A phenylalanine in a loop of the target, a DUF3617 domain-containing protein from Alphaproteobacteria, offered its aromatic ring to a 65-residue, three-helix minibinder. All structures and binding outcomes here came from computational prediction, and none was measured in an assay.

Target sequence: MLRPGLSIAVLVLALAGCGQASQPIRPGEWEISRSEGARNGPGKLRSSSTRCFRNPSREADPSRKIVLEMIGSDRCDAGKVRVSGGRISGALQCPEFYAFSAHEEPTRGRYSAESVEMTVDMPVFGHVLRQTMTARRVGDC

Starting binder: LSFSDDSFDEEEALEVAEFFRELAEETGDPRFERVAERLAERVPEVAERGENPSIGDLVRDVLQN

Co-folded model of the target and the binder:
């Protein structure tokens, strides 16, 4: 009976399983935080805001649309950004940064129904400038 | 840095210049310091002329010249 969170964790977690690989992002009110800094540095919080994301077309999986709205980049092409299966991958293509980013800003992350965490990396002078976005659902709107 | 398409904001542009100074200290790469210096010089010029570039356009201009 020993509370072997070990045994219990192993048995329950292994059997109940991982569950679903992902769930679609839930529309609603989300708190979004953004930070920036060198990839190997601590990063610095640059903004924190709350915004409502809706699914008026009632798509079964609005995750890509909502993630792109969270990114909010009107000057970037997101055609190579994939959002599926709880993962974000690919690259943004932002012409305004072509002077120091060849053609792509690597983009990656994870999401669930109520959380998003992602990074966008910009190569600059042989260093990597990292922007991090974290978002959490805080309610209905 | 600048993913917004907002108009020019002098205080925000100077904060971006300070960010590049921090990168220069963190990385040891003097090119970041030069970017910060050029931004600090350009910001008052842009403000005086009443032009309205985005921060991203300003940074790109400094990096290309």
């Amino acid at each position: 009976m020993l509370r072997p969170g070990l045994s219990i964790a192993v048995l329950v977690l292994a059997l109940a399983g991982c569950g679903q690989a992902s769930q679609p992002i839930r529309p609603g009110e989300w708190e979004i935080s953004r930070s920036e800094g060198a990839r190997n540095g601590p990063g610095k919080l640059r903004s924190s805001s709350t915004r409502c994301f809706r699914n008026p077309s009632r798509e079964a999986d609005p995750s890509r649309k909502i993630v792109l709205e969270m990114i909010g980049s009107d000057r970037c092409d997101a055609g190579k950004v994939r959002v599926s299966g709880g993962r974000i991958s690919g690259a943004l293509q932002c012409p305004e940064f072509y002077a120091f980013s060849a053609h792509e800003e690597p983009t990656r992350g994870r999401y669930s129904a109520e959380s998003v965490e992602m990074t966008v990396d910009m190569p600059v002078f042989g260093h990597v400038l990292r922007q991090t976005m974290t978002a959490r659902r805080v309610g209905d709107c | 840095l600048s993913f917004s398409d907002d108009s020019f904001d002098e205080e925000e542009a100077l904060e971006v210049a300070e960010f590049f100074r921090e990168l220069a200290e963190e990385t040891g790469d003097p090119r970041f310091e030069r970017v910060a210096e050029r931004l600090a010089e350009r910001v008052p010029e842009v403000a005086e002329r009443g032009e309205n570039p985005s921060i991203g356009d300003l940074v790109r201009d400094v990096l290309q010249n």

That phenylalanine, target F125, was met by binder R31, F32, V35 and L63. Binder F19 and L23 rested on the target's strands, F3 touched target F97, and D57 formed a salt bridge with target R75. Each variant was compared with the baseline, the best design up to that point.

R31I, in the binder's second helix, was predicted to impair binding. The arginine had lain against target F125 and hydrogen-bonded to its backbone. Isoleucine's side chain cannot make that bond, which may have mattered, but the variant could not be placed reliably on the target. R31 stayed.

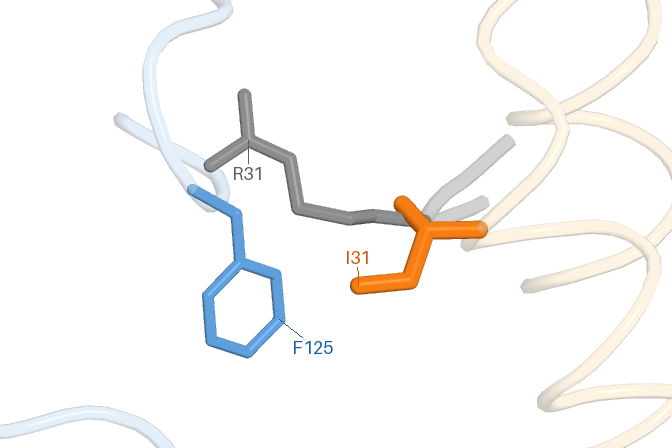
R31I beside target F125, with the old side chain gray, the new one orange and the target's residues blue. The close-ups each come from a single predicted structure, whose polar contacts are dashed; only those that persist from model to model count as bonds in the text.

Together, S2L and E12R were predicted to improve binding. In the binder's N-terminal loop, serine had only grazed target Q131, whereas leucine nestled against target E36, M122, L129 and Q131. In the first helix, the glutamate had made no lasting contact, but arginine lay along target L45 and hydrogen-bonded to the backbone of R46. The binder shifted, and its L1 and F3 gained backbone hydrogen bonds. Either mutation could have driven the gain, and both entered the baseline.

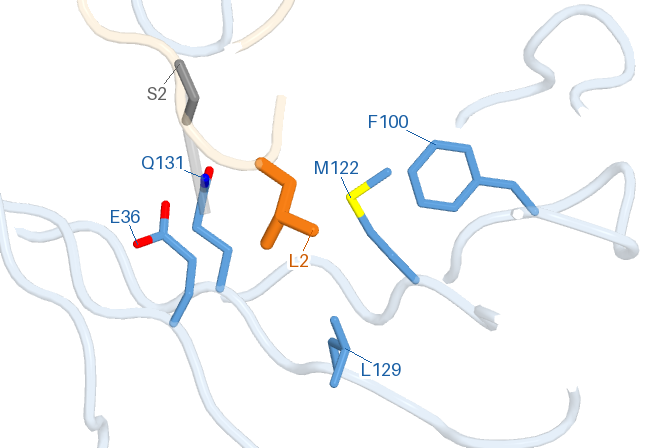
S2L with target E36, F100, M122, L129 and Q131, the old binder overlaid on the new pose.

A variant carrying D5L and D29Y was predicted to bind far worse and was discarded. Binder D5 had only brushed target S47, while D29, in the loop after the first helix, had hydrogen-bonded to target H127. Losing that bond is a plausible cause, though no dependable complex emerged and the mutations were not separated.

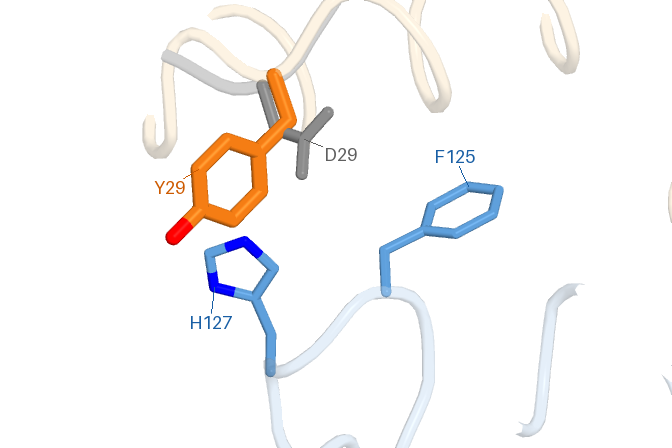
D29Y near target F125 and H127, the variant overlaid on the earlier design's pose.

R12W with R31M was predicted to be very harmful. Both binder arginines gave way to uncharged side chains, one beside target L45 and R46, the other beside F125. Tryptophan and methionine can cover nonpolar surface, but neither reproduces arginine's charged tip. The binder's placement became uncertain, so the new contacts could not be judged, and both arginines remained.

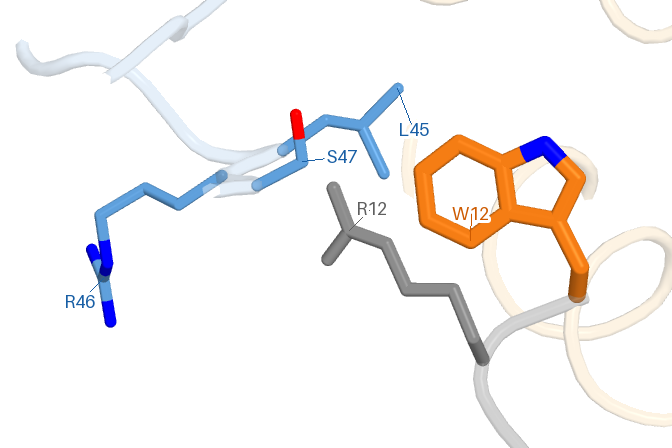
R12W beside target L45, R46 and S47.

On its own, R31V was predicted to make the binder bind more weakly. Valine still touched target F125, but binder V35 no longer did. Like isoleucine, valine is short and branched near the backbone, and it may have suited this helical position less well than a long, flexible arginine. The baseline stood.

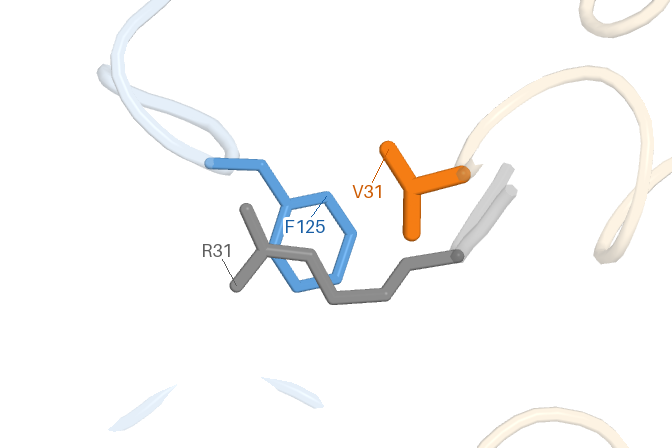
R31V beside target F125.

R60Q, in the third helix, was predicted to be harmless, with no clear gain. Glutamine kept the contact with target F97 and removed a positive charge from beside target R75. Meanwhile, binder L1 lost touch with target C76, and binder F3 lost its backbone hydrogen bond to target E36. These effects may have cancelled, and the mutation was not adopted.

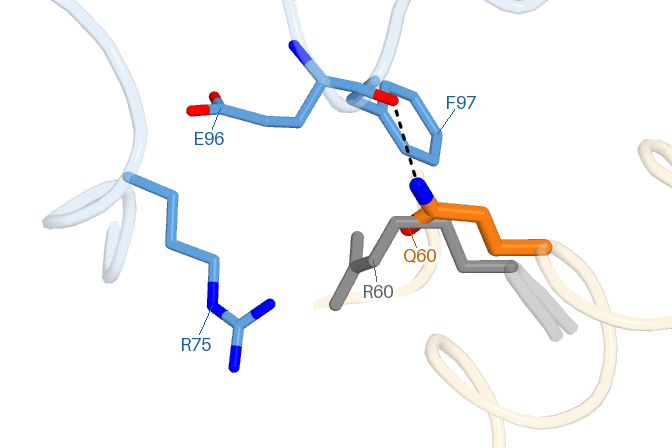
R60Q with target R75, E96 and F97.

S7P was predicted to improve binding greatly. Neither serine nor proline at this binder loop position made a sustained contact with the target, yet the binder settled differently. Its L1 left target I71, C76 and Q131 to lie against L45 and form a backbone hydrogen bond with E36, while its L2 reached target F97. Proline restricts the backbone, so it may have steadied the loop in a more favorable shape. This variant became the baseline.

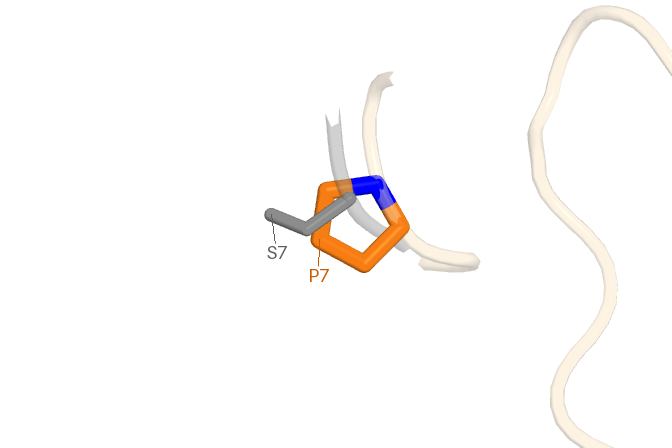
S7P, with no target residue near enough to be drawn.

With L2I and R31Y, the binder was predicted to bind much more weakly. Its L2 had sat among target F97, F100 and M122, but isoleucine made only a backbone hydrogen bond to target E36. Tyrosine kept the contact with target F125 without arginine's hydrogen bond. The binder moved, and its F3 lost target I71, G72 and C76. The displaced N-terminus probably contributed, although either mutation might have caused it, and neither was kept.

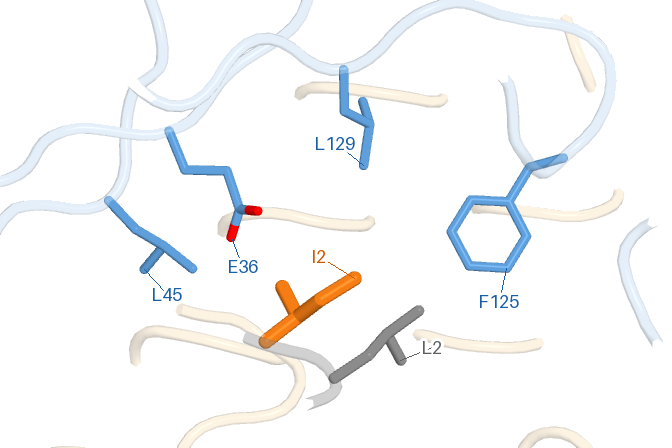
L2I with target E36, L45, F125 and L129, the old binder overlaid on the new pose.

L1R plus Q64A was predicted to impair binding severely. Binder residue 1 left target E36 and L45 for the region around I71, C76 and L92, making a salt bridge with target E105. Near the binder's other end, alanine touched target Y98 and A99, giving up glutamine's contact with F100 and its hydrogen bond to the E96 backbone. In the shifted complex, binder L2 lost target F97 and F100, and binder F3 lost I71. The new salt bridge apparently did not make up for this, and the pair was dropped.

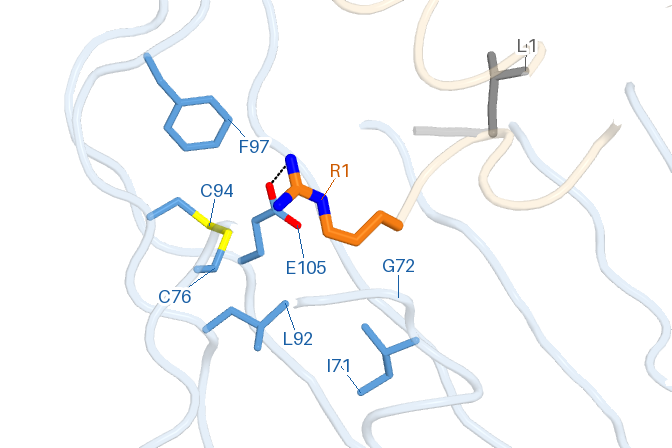
L1R with target I71, C76, L92, F97 and E105, the old binder overlaid on the new pose.

Combining F3E and D29L was also predicted to be very harmful, and the baseline was retained. Binder F3 had filled a largely hydrophobic pocket lined by target I71, G72, C76, L92, C94, F97, V120 and M122, where a charged glutamate would be costly to bury. Leucine at binder position 29 could not supply the side-chain hydrogen bond to target H127. Both explanations are inferences, since no trustworthy arrangement was found.

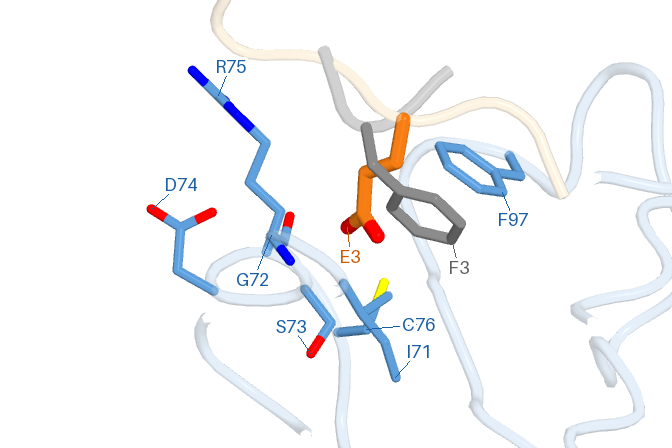
F3E with target I71, G72, C76 and F97, the variant overlaid on the earlier design's pose.

The variant with E22T and V35A was predicted to bind better. Binder E22 had by now only skimmed target K44, and threonine just grazed G43. Alanine at binder position 35 gave up valine's contact with target F125. Elsewhere, binder E26 came to rest on target G41 and P42, while binder D5 approached the like-charged target D74. The smaller side chains may have let the first helix settle closer, but the contacts do not clearly explain the gain. Both mutations were carried forward.

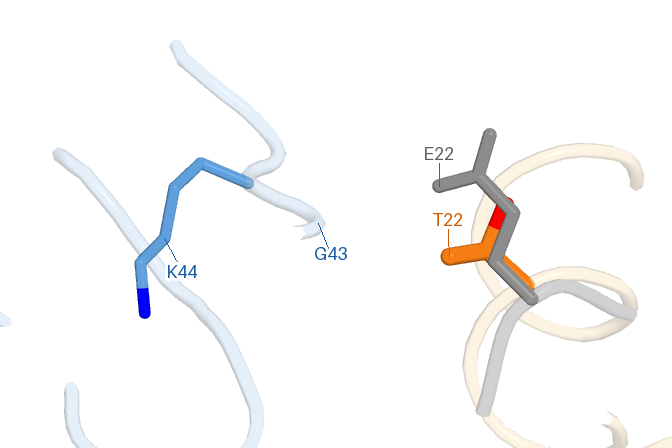
E22T beside target G43 and K44.

R12I and T27I, both in the first helix, were predicted to weaken binding sharply. Isoleucine at position 12 lost both the contact with target L45 and the hydrogen bond to the R46 backbone. At position 27 it touched target H127, as threonine had, while binder E26 slipped off target G41. The visible losses point toward R12I without isolating it. The variant was set aside.

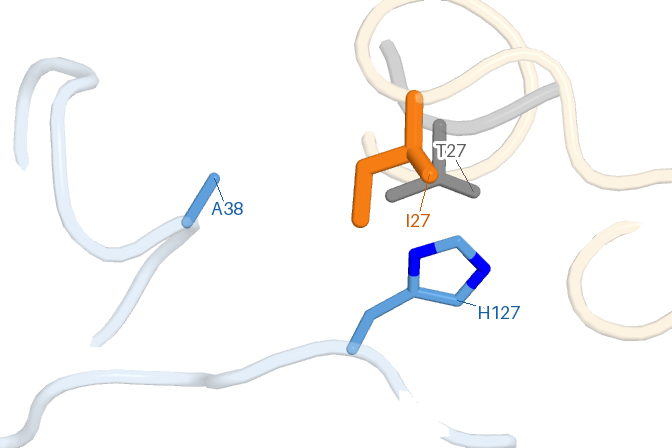
T27I with target A38 and H127.

Pairing F19S with L63I gave a design predicted to bind far worse. The ring of binder F19 had covered target E36, G37, K44 and L45, whereas serine hydrogen-bonded to target E36 and R46. Isoleucine in the third helix kept target F100 and F125 but lost V124. The binder shifted, and its L1 and R12 both left target L45. The new hydrogen bonds seemed a poor trade for broad nonpolar cover, and neither mutation survived.

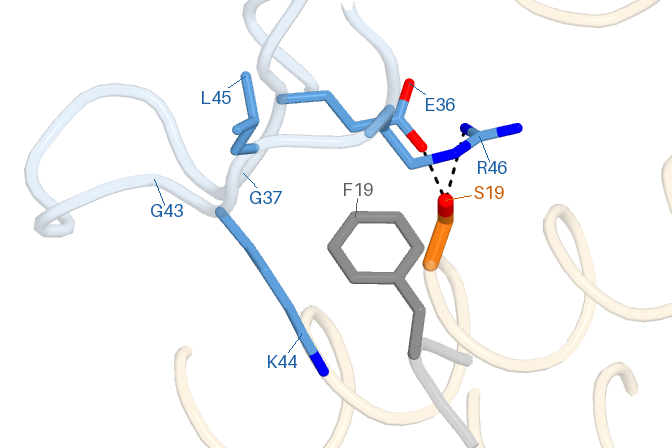
F19S with target E36, G37, K44, L45 and R46.

L2F together with E15G was predicted to be harmful. Phenylalanine kept target F97 and M122 and reached V124, L129 and Q131, but lost F100. Glycine removed binder E15's contact with target L45, and binder R12 also let go of target L45 and R46. Glycine tends to destabilize helices, which may have outweighed anything the larger ring offered. The baseline was unchanged.

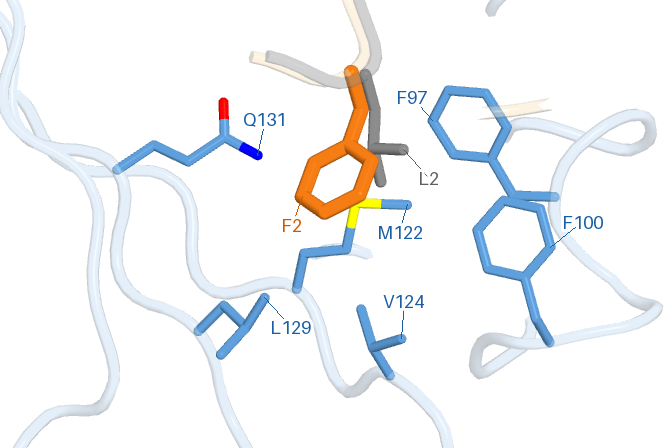
L2F with target F97, F100, M122, V124, L129 and Q131.

When R31M and R60Q were combined, the binder was predicted to bind far more weakly. Methionine still touched target F125. Glutamine kept target F97 and hydrogen-bonded to R75, but lost the contact with F100 and the salt bridge to E96. Binder L63 lost target F100 too. R60Q had looked neutral on a baseline lacking that salt bridge, so R31M could not take all the blame here. Both arginines stayed.

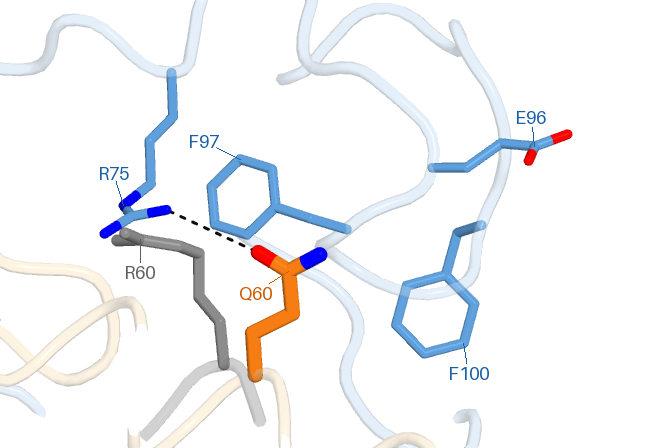
R60Q with target R75, E96, F97 and F100.

L23F was predicted to impair binding and was not kept. Phenylalanine retained leucine's contacts with target A38 and L129 and added H127. Binder L2 and F19 also reached target L129, but binder R12 lost target L45. The bulkier ring may have nudged the first helix out of its preferred position, despite the added contacts.

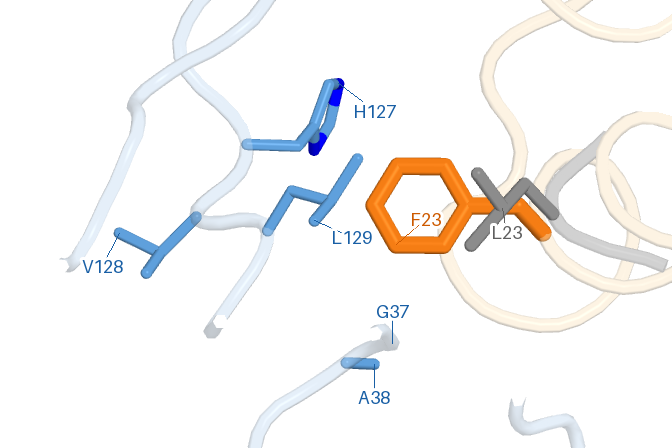
L23F with target G37, A38, H127, V128 and L129.

The best design overall carried S2L, S7P, E12R, E22T and V35A. Its interface was modelled with confidence, and it was predicted to bind far better than the starting binder.

Final binder: LLFSDDPFDEERALEVAEFFRTLAEETGDPRFERAAERLAERVPEVAERGENPSIGDLVRDVLQN

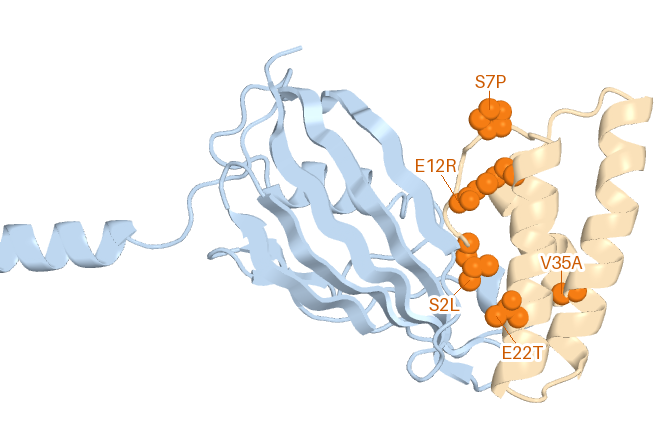
The final complex, with the target pale blue, the binder pale orange and the side chains that differ from the start as orange spheres.

Against this target, the predictions favor a hydrophobic N-terminus: binder L1 on target L45, L2 among target F97, F100 and M122, and an aromatic F3 in the pocket around target I71, L92 and V120. Proline at binder position 7 appears to support this arrangement indirectly. Along the first helix, they favor a long, polar-tipped R12 reaching target L45 and R46, an aromatic F19 over the neighboring strands, and leucine over phenylalanine at position 23. Small side chains are accepted at binder positions 22 and 35.

Around target F125 and H127, the favored binder keeps the hydrogen-bonding D29, the long R31 and the nonpolar F32 and L63. Its D57 and R60 complement the charges of target R75 and E96. The predictions argue most directly against short, branched residues at binder position 31. On the weaker evidence of paired mutations, they also discourage charge at binder positions 1 and 3, a small polar residue at 19, glycine at 15, and hydrophobic replacements at 12 or 29.